Reshaping a nanobody interface on a TfoX domain protein

The surface this nanobody covers is made of two helical stretches and the loop leading into the second. It mixes acidic side chains with exposed hydrophobic ones, and belongs to a TfoX N-terminal domain-containing protein from Actinomycetes.

Target sequence: MGTVVRMGRPSDDAVELLHEIAAILRAAGPVELGTMFHNPGIRTGTKIVAFIGSDDRLIVKVPRERALELIEQGRAAPLSMGRRTMREWIEVPAGDDLHTHDPSKTLETWSALTRESFDYVRSLLN

Starting nanobody: EVQLVESGGGLVQPGGSLRLSCAASGFAITSAIMSWVRQAPGKGLEWIGRIYRAGSTKYNPSLKSLVTISRDNSKNTLYLQMNSLRAEDTATYYCATMKLSIINYKAKDYWGQGTTVTVSS

Predicted complex (target, then binder):
């Protein structure tokens, strides 16, 4: 399995939004761009806050009750890794505006959820 | 007091080139996504392209070979280079910015007043 590569690379549009989010989030604390399992992402210290997965889905970590709320509302799906469904990691789809001239709705949605993930992940650091 | 002021428009012959400027004040252009949009007489708005905070660009595919967006961060100025101009490029050209609030992550748009380019023999 070591050479299996995801065929759906994140689009340039999704990566640019991730970069915009990182720039904005730096006002709230330490963030760095990087690569998580060959996917572009945002971390705080050594911890993953967000990354872009297949089909330009934003992957973030939120408390379990929040994850369930977002899933029930149809705003997210659980992240699956192999046969495991993650409890606190969710996939958030891009809006239909991602590839248009004005991706502001996707940027707003992804920014808010990435901030929630940032705050949650930082609350877990000791 | 966000303000965007376009300049550099005027009369140009077909086949010519023109560089438009957008002077920004009240914010650093590196702190926002900047765009160029145009409106030909009697037509709707046509997006030309944008430049992201980090400097990468995206263009309307139908215009990609004709235009280049750049900026001079020391002058806080956005540019649109247009080449091989044709009559259908006659339009009012606007720069615009989208700023995202760091408090509630809502976007707000700001527009300049525009500069007019007329391509005519």
């Amino acid at each position: 399995m070591g050479t299996v590569v995801r065929m759906g690379r994140p689009s340039d549009d999704a990566v640019e939004l991730l970069h915009e989010i990182a720039a904005i989030l730096r006002a709230a604390g330490p963030v760095e761009l990087g690569t998580m399992f060959h996917n572009p992402g945002i971390r705080t210290g050594t911890k993953i806050v967000a990354f872009i997965g297949s089909d330009d889905r934003l992957i973030v970590k939120v408390p379990r009750e929040r994850a369930l709320e977002l899933i029930e509302q149809g705003r997210a799906a659980p992240l699956s890794m192999g046969r495991r469904t993650m409890r606190e990691w969710i996939e958030v789809p891009a809006g239909d505006d991602l590839h248009t001239h004005d991706p502001s709705k996707t940027l707003e949605t992804w920014s808010a959820l990435t901030r929630e993930s940032f705050d949650y992940v930082r609350s877990l650091l000791n | 007091e966000v303000q965007l002021v376009e300049s550099g428009g005027g009369l140009v012959q077909p086949g010519g080139s023109l560089r438009l400027s957008c002077a920004a004040s009240g914010f650093a252009i590196t702190s926002a996504i900047m765009s160029w949009v145009r409106q030909a007489p009697g037509k709707g708005l046509e997006w030309i392209g944008r430049i992201y905070r980090a400097g990468s660009t995206k263009y309307n595919p139908s215009l990609k070979s004709l235009v280049t967006i750049s900026r001079d961060n020391s002058k806080n100025t956005l540019y649109l280079q247009m080449n091989s101009l044709r009559a259908e490029d006659t339009a009012t050209y606007y720069c615009a910015t989208m700023k995202l609030s760091i408090i509630n992550y809502k976007a707000k748009d700001y527009w300049g007043q525009g500069t007019t380019v007329t391509v005519s023999s």

At the start, the binder's CDR2 lies along the first helix, at target D13, E16, E20 and I24, and also reaches the target loop around H101. CDR3 covers the second helix from target S104 to R115. All structures and effects here are computed rather than measured, and come from comparing predicted interfaces. Each mutant is judged against the parent, meaning the best design so far, and every swap is in the binder.

1. The Y52G mutant is predicted to bind far less strongly. In the parent, this CDR2 tyrosine rests against target E16 and E20, and with glycine there the binder cannot be placed reliably. Glycine removes the whole ring and loosens the backbone, either of which could unsettle CDR2 on the first helix. The starting design stays the parent.

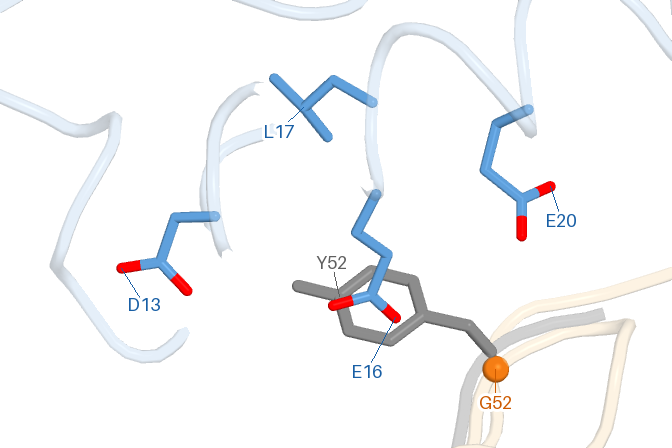
Y52G beside target D13, E16, L17 and E20, with the old side chain in gray, the new residue in orange and the target's residues in blue. Throughout, dashed lines are the polar contacts of just the one model drawn; only those that persist from model to model count as bonds in the text.

2. When A107V is introduced into the parent, predicted binding improves. This CDR3 position keeps its packing and backbone hydrogen bond with target E108, and the valine also reaches target S104. Nearby, binder L100 picks up target S111, binder I102 meets target I24, and binder K106 meets target E108. A little more hydrophobic bulk seems to seat the whole loop better. V107 is carried forward.

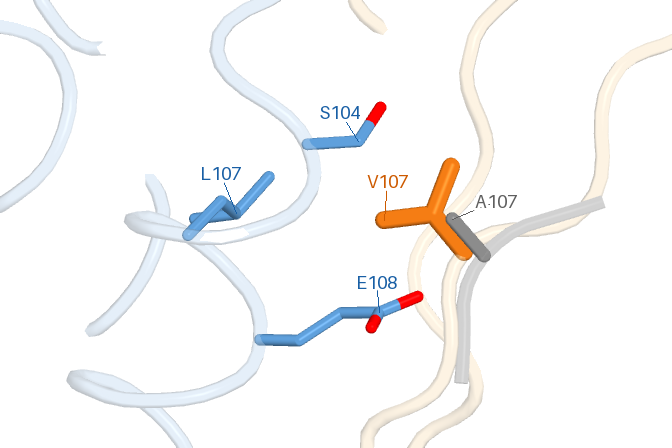
A107V with target S104, L107 and E108.

3. The swap is R53H, in CDR2, and the computed verdict is that it destabilizes binding. The arginine lies across target E20, A23 and I24 and forms a salt bridge with E20. Histidine instead touches target H19 and makes a backbone hydrogen bond to target E16. Being shorter and mostly uncharged, it presumably cannot replace the ion pair or the reach along the helix. R53 stays.

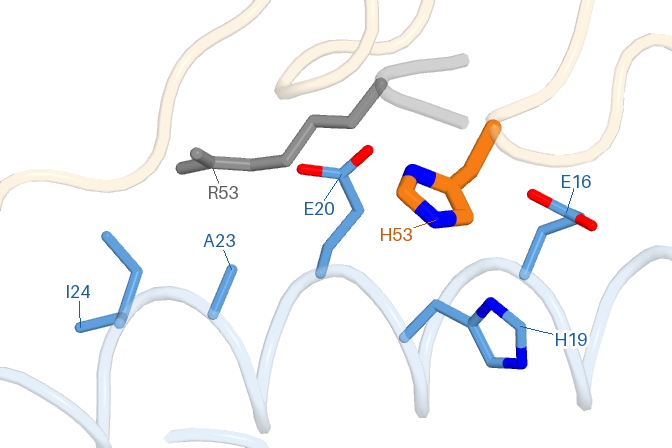
R53H with target E16, H19, E20, A23 and I24.

4. Let's talk about Y105N, which is predicted to hurt binding badly. This CDR3 tyrosine spans both helices, touching target I24, S111, A112 and R115 and hydrogen bonding to R115. The mutant has no trustworthy docked arrangement. Asparagine can still make hydrogen bonds, so the likelier loss is the ring's length and broad packing face. Y105 is retained.

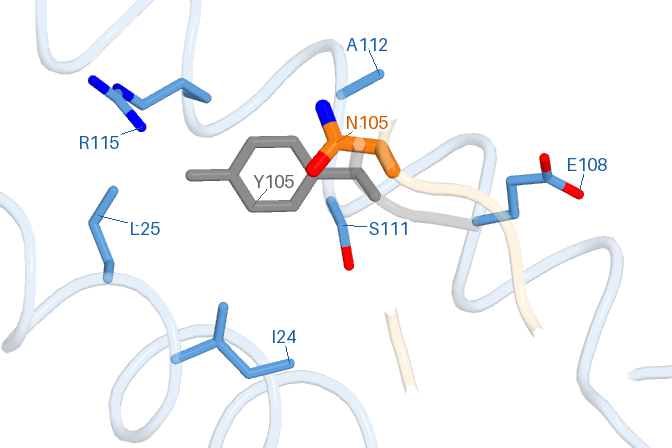
Y105N among target I24, S111, A112 and R115.

5. The L100I mutant is expected to bind about as strongly as the parent. In CDR3, the leucine sits against target I24, L107 and S111. Isoleucine holds the hydrophobic partners I24 and L107 but lets go of S111, and binder K106 comes off target E108. Keeping the hydrophobic contact appears sufficient in this parent, but with nothing gained, leucine remains.

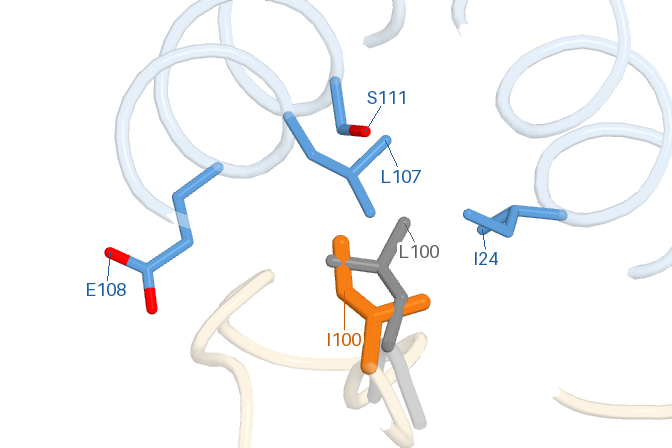
L100I with target I24, L107, E108 and S111.

6. With R50Y in the parent, modelled binding is greatly weakened. The CDR2 arginine forms a salt bridge with target D13, hydrogen bonds to the backbone of target T100 and H101, and leans on target P103. Tyrosine still engages that loop, bonding to the H101 and D102 backbone and touching H101 and P103, while binder K58 gains a bond to the backbone of target H99. Those contacts apparently do not repay the lost link to D13. The swap is dropped.

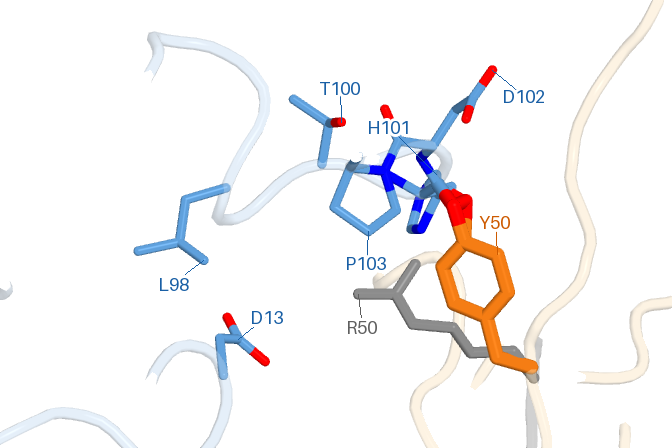
R50Y with target D13 and the target loop from T100 to P103.

7. For R50F, at the same position, the predicted verdict is destabilizing. Phenylalanine lies against target H101 and P103, with neither the salt bridge nor the hydrogen bonds. Both rings fall short, which suggests that this site wants a positive donor able to join helix and loop. The contacts do not explain why phenylalanine costs less than tyrosine. The parent keeps R50.

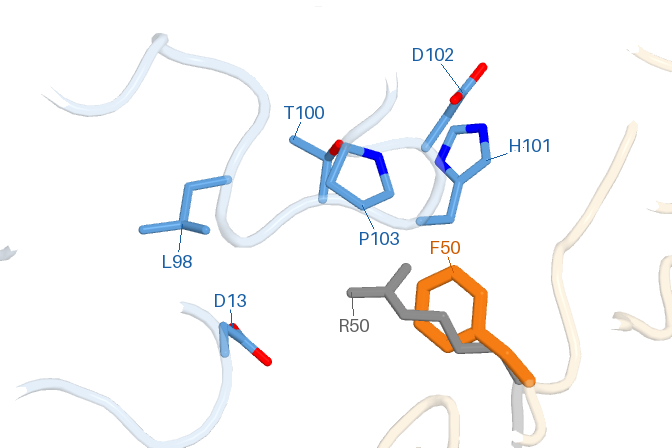
R50F with target D13, T100, H101 and P103.

8. Consider I102A in CDR3, which is expected to help binding. Isoleucine and alanine both touch target I24, and no contact changes elsewhere, so the contacts offer no clear reason. Possibly a methyl group fits against the helix more easily than a branched side chain does. A102 joins V107 in the parent.

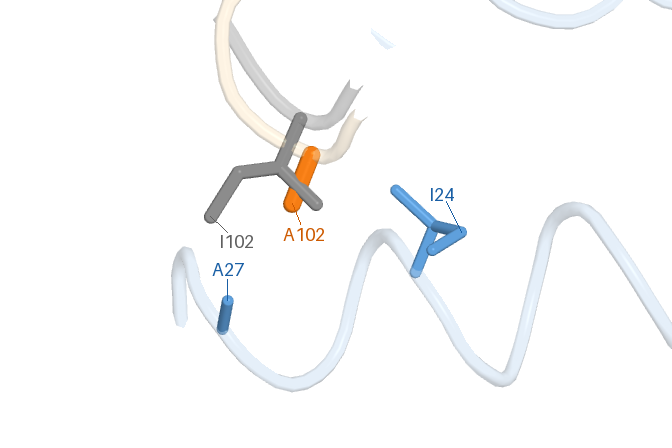
I102A next to target I24 and A27.

9. The S101R mutant is predicted to bind much less strongly. This CDR3 serine only grazes target I24, yet with arginine the complex no longer settles into a dependable orientation. The serine's own contacts cannot account for that. There may be no room for a long side chain, or the loop may need a small residue to hold its shape. S101 stays.

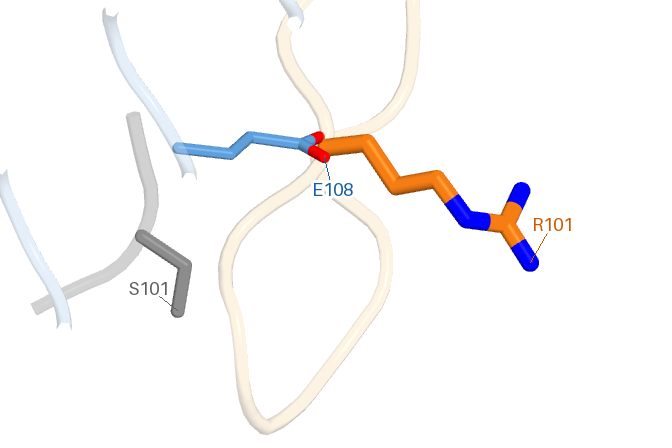
S101R laid onto the parent's pose, with target E108.

10. Putting D109K into the parent improves predicted binding. The aspartate, near the end of CDR3, sits close to target D102, setting negative charge against negative charge. Lysine makes a salt bridge with D102 and adds a hydrogen bond to target S104. Turning a repulsion into an attraction is the natural reading, and K109 is carried forward.

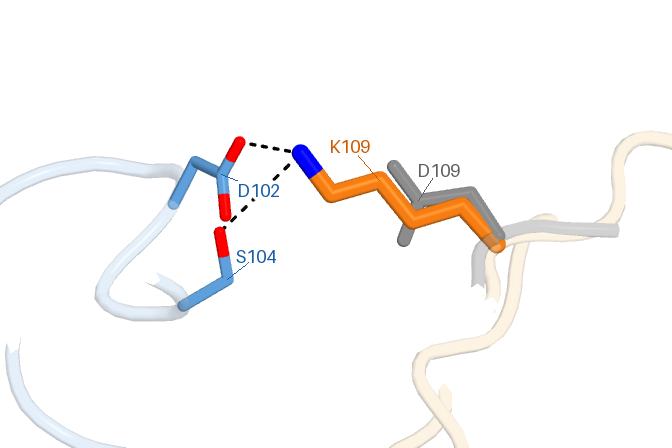
D109K with target D102 and S104.

11. The change is V107K, and the modelled effect on binding is strongly destabilizing. The valine now nestles against target S104, L107 and E108, whereas the lysine mutant cannot be docked with any certainty. Although E108 offers an opposite charge, the series of alanine, valine and lysine suggests a snug site that suits compact hydrophobic bulk. V107 remains.

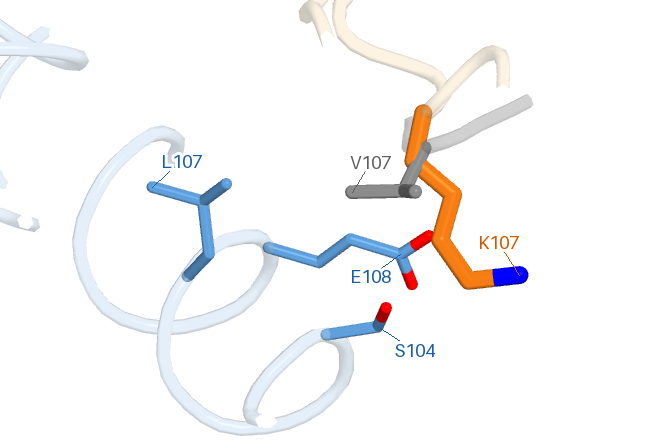
V107K with target S104, L107 and E108.

12. Take Y52R, which is predicted to hurt binding. In this parent the tyrosine hydrogen bonds to target D13 and rests on target E16. Arginine keeps E16 and makes a salt bridge with D13, but its CDR2 neighbors suffer: binder R50 leaves target P103, binder R53 leaves target A23, and binder S56 loses its hydrogen bond to E16. Together with the glycine result, this hints that the ring helps position the loop. Y52 is kept.

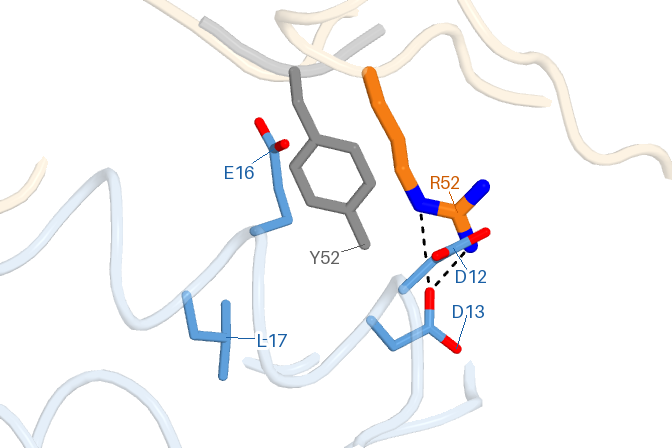
Y52R with target D12, D13, E16 and L17.

13. The L100I mutant, made now in the parent carrying A102 and K109, is predicted to bind less strongly. Here the leucine reaches target I21 as well as I24, L107 and S111, and isoleucine keeps only I24 and L107. Binder A102 also loses target I24 and binder K106 loses target E108, though binder Y105 gains target A112. The earlier neutral result does not transfer, perhaps because leucine now has more packing to lose. L100 stays.

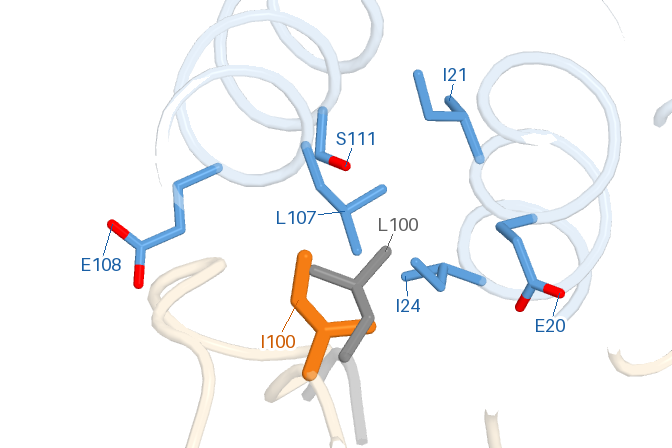
L100I with target I21, I24, L107 and S111.

14. When K109P goes into the parent, computed binding weakens. Lysine's salt bridge to target D102 and hydrogen bond to target S104 disappear, and proline finds no lasting partner. This suggests that the positive charge is useful beyond simply displacing aspartate, although proline could also distort the backbone. K109 is retained.

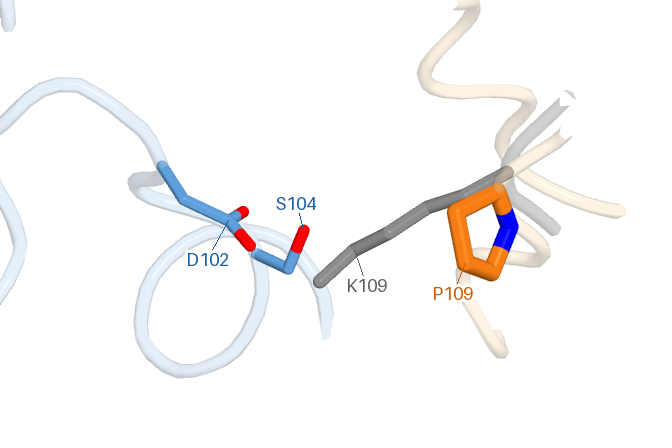
K109P with target D102 and S104.

15. For A32R, in CDR1, a large loss of binding is predicted. Alanine scarcely reaches target E20, and arginine does no more, forming no salt bridge. Meanwhile binder R50, R53 and S56 lose contacts with target P103, A23 and E16, respectively, and binder K58 gains a bond to the backbone of target H99. The harm looks indirect, perhaps from the bulky side chain nudging CDR2. A32 stays.

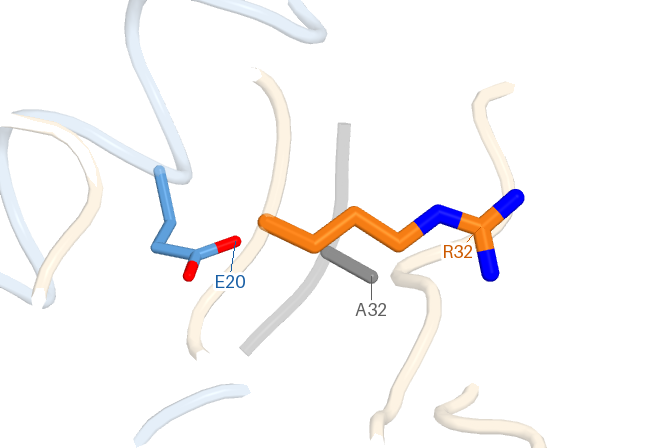
A32R with target E20.

The best design is I102A/A107V/D109K, which has a confidently modelled interface and is predicted to bind far better than the start.

Final nanobody: EVQLVESGGGLVQPGGSLRLSCAASGFAITSAIMSWVRQAPGKGLEWIGRIYRAGSTKYNPSLKSLVTISRDNSKNTLYLQMNSLRAEDTATYYCATMKLSAINYKVKKYWGQGTTVTVSS

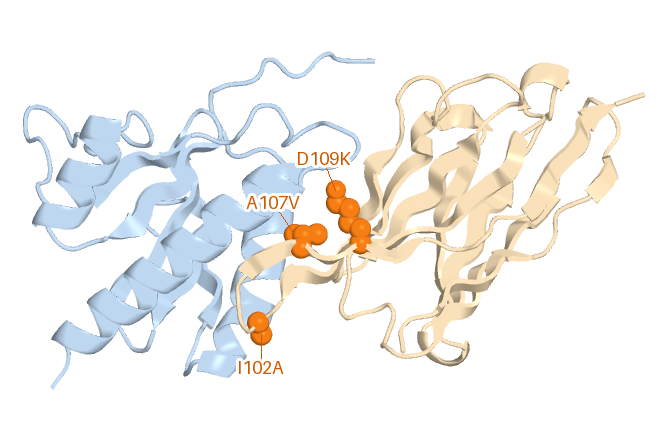
The final complex, with the target in pale blue, the binder in pale orange and the side chains of I102A/A107V/D109K as orange spheres.

The predictions favor a binder that covers the hydrophobic patch at target I21, I24 and L107 and meets the surrounding acids with well-placed positive charges. In the binder's CDR3, that means leucine at 100, tyrosine at 105 spanning the helices, a compact hydrophobic valine at 107, small residues at 101 and 102, and lysine at 109 facing target D102. In CDR2, they favor arginine at 50 for target D13 and the loop backbone, arginine at 53 for target E20, and tyrosine at 52 between them.

They disfavor stripping the rings from binder Y52 or Y105, trading those arginines for rings, or leaving an acid opposite target D102. Nor does this acidic surface welcome positive charge everywhere: arginine at binder 32, 52 or 101 and lysine at 107 all lower predicted binding. Added charge looks most useful where it relieves a repulsion and leaves the neighboring packing intact.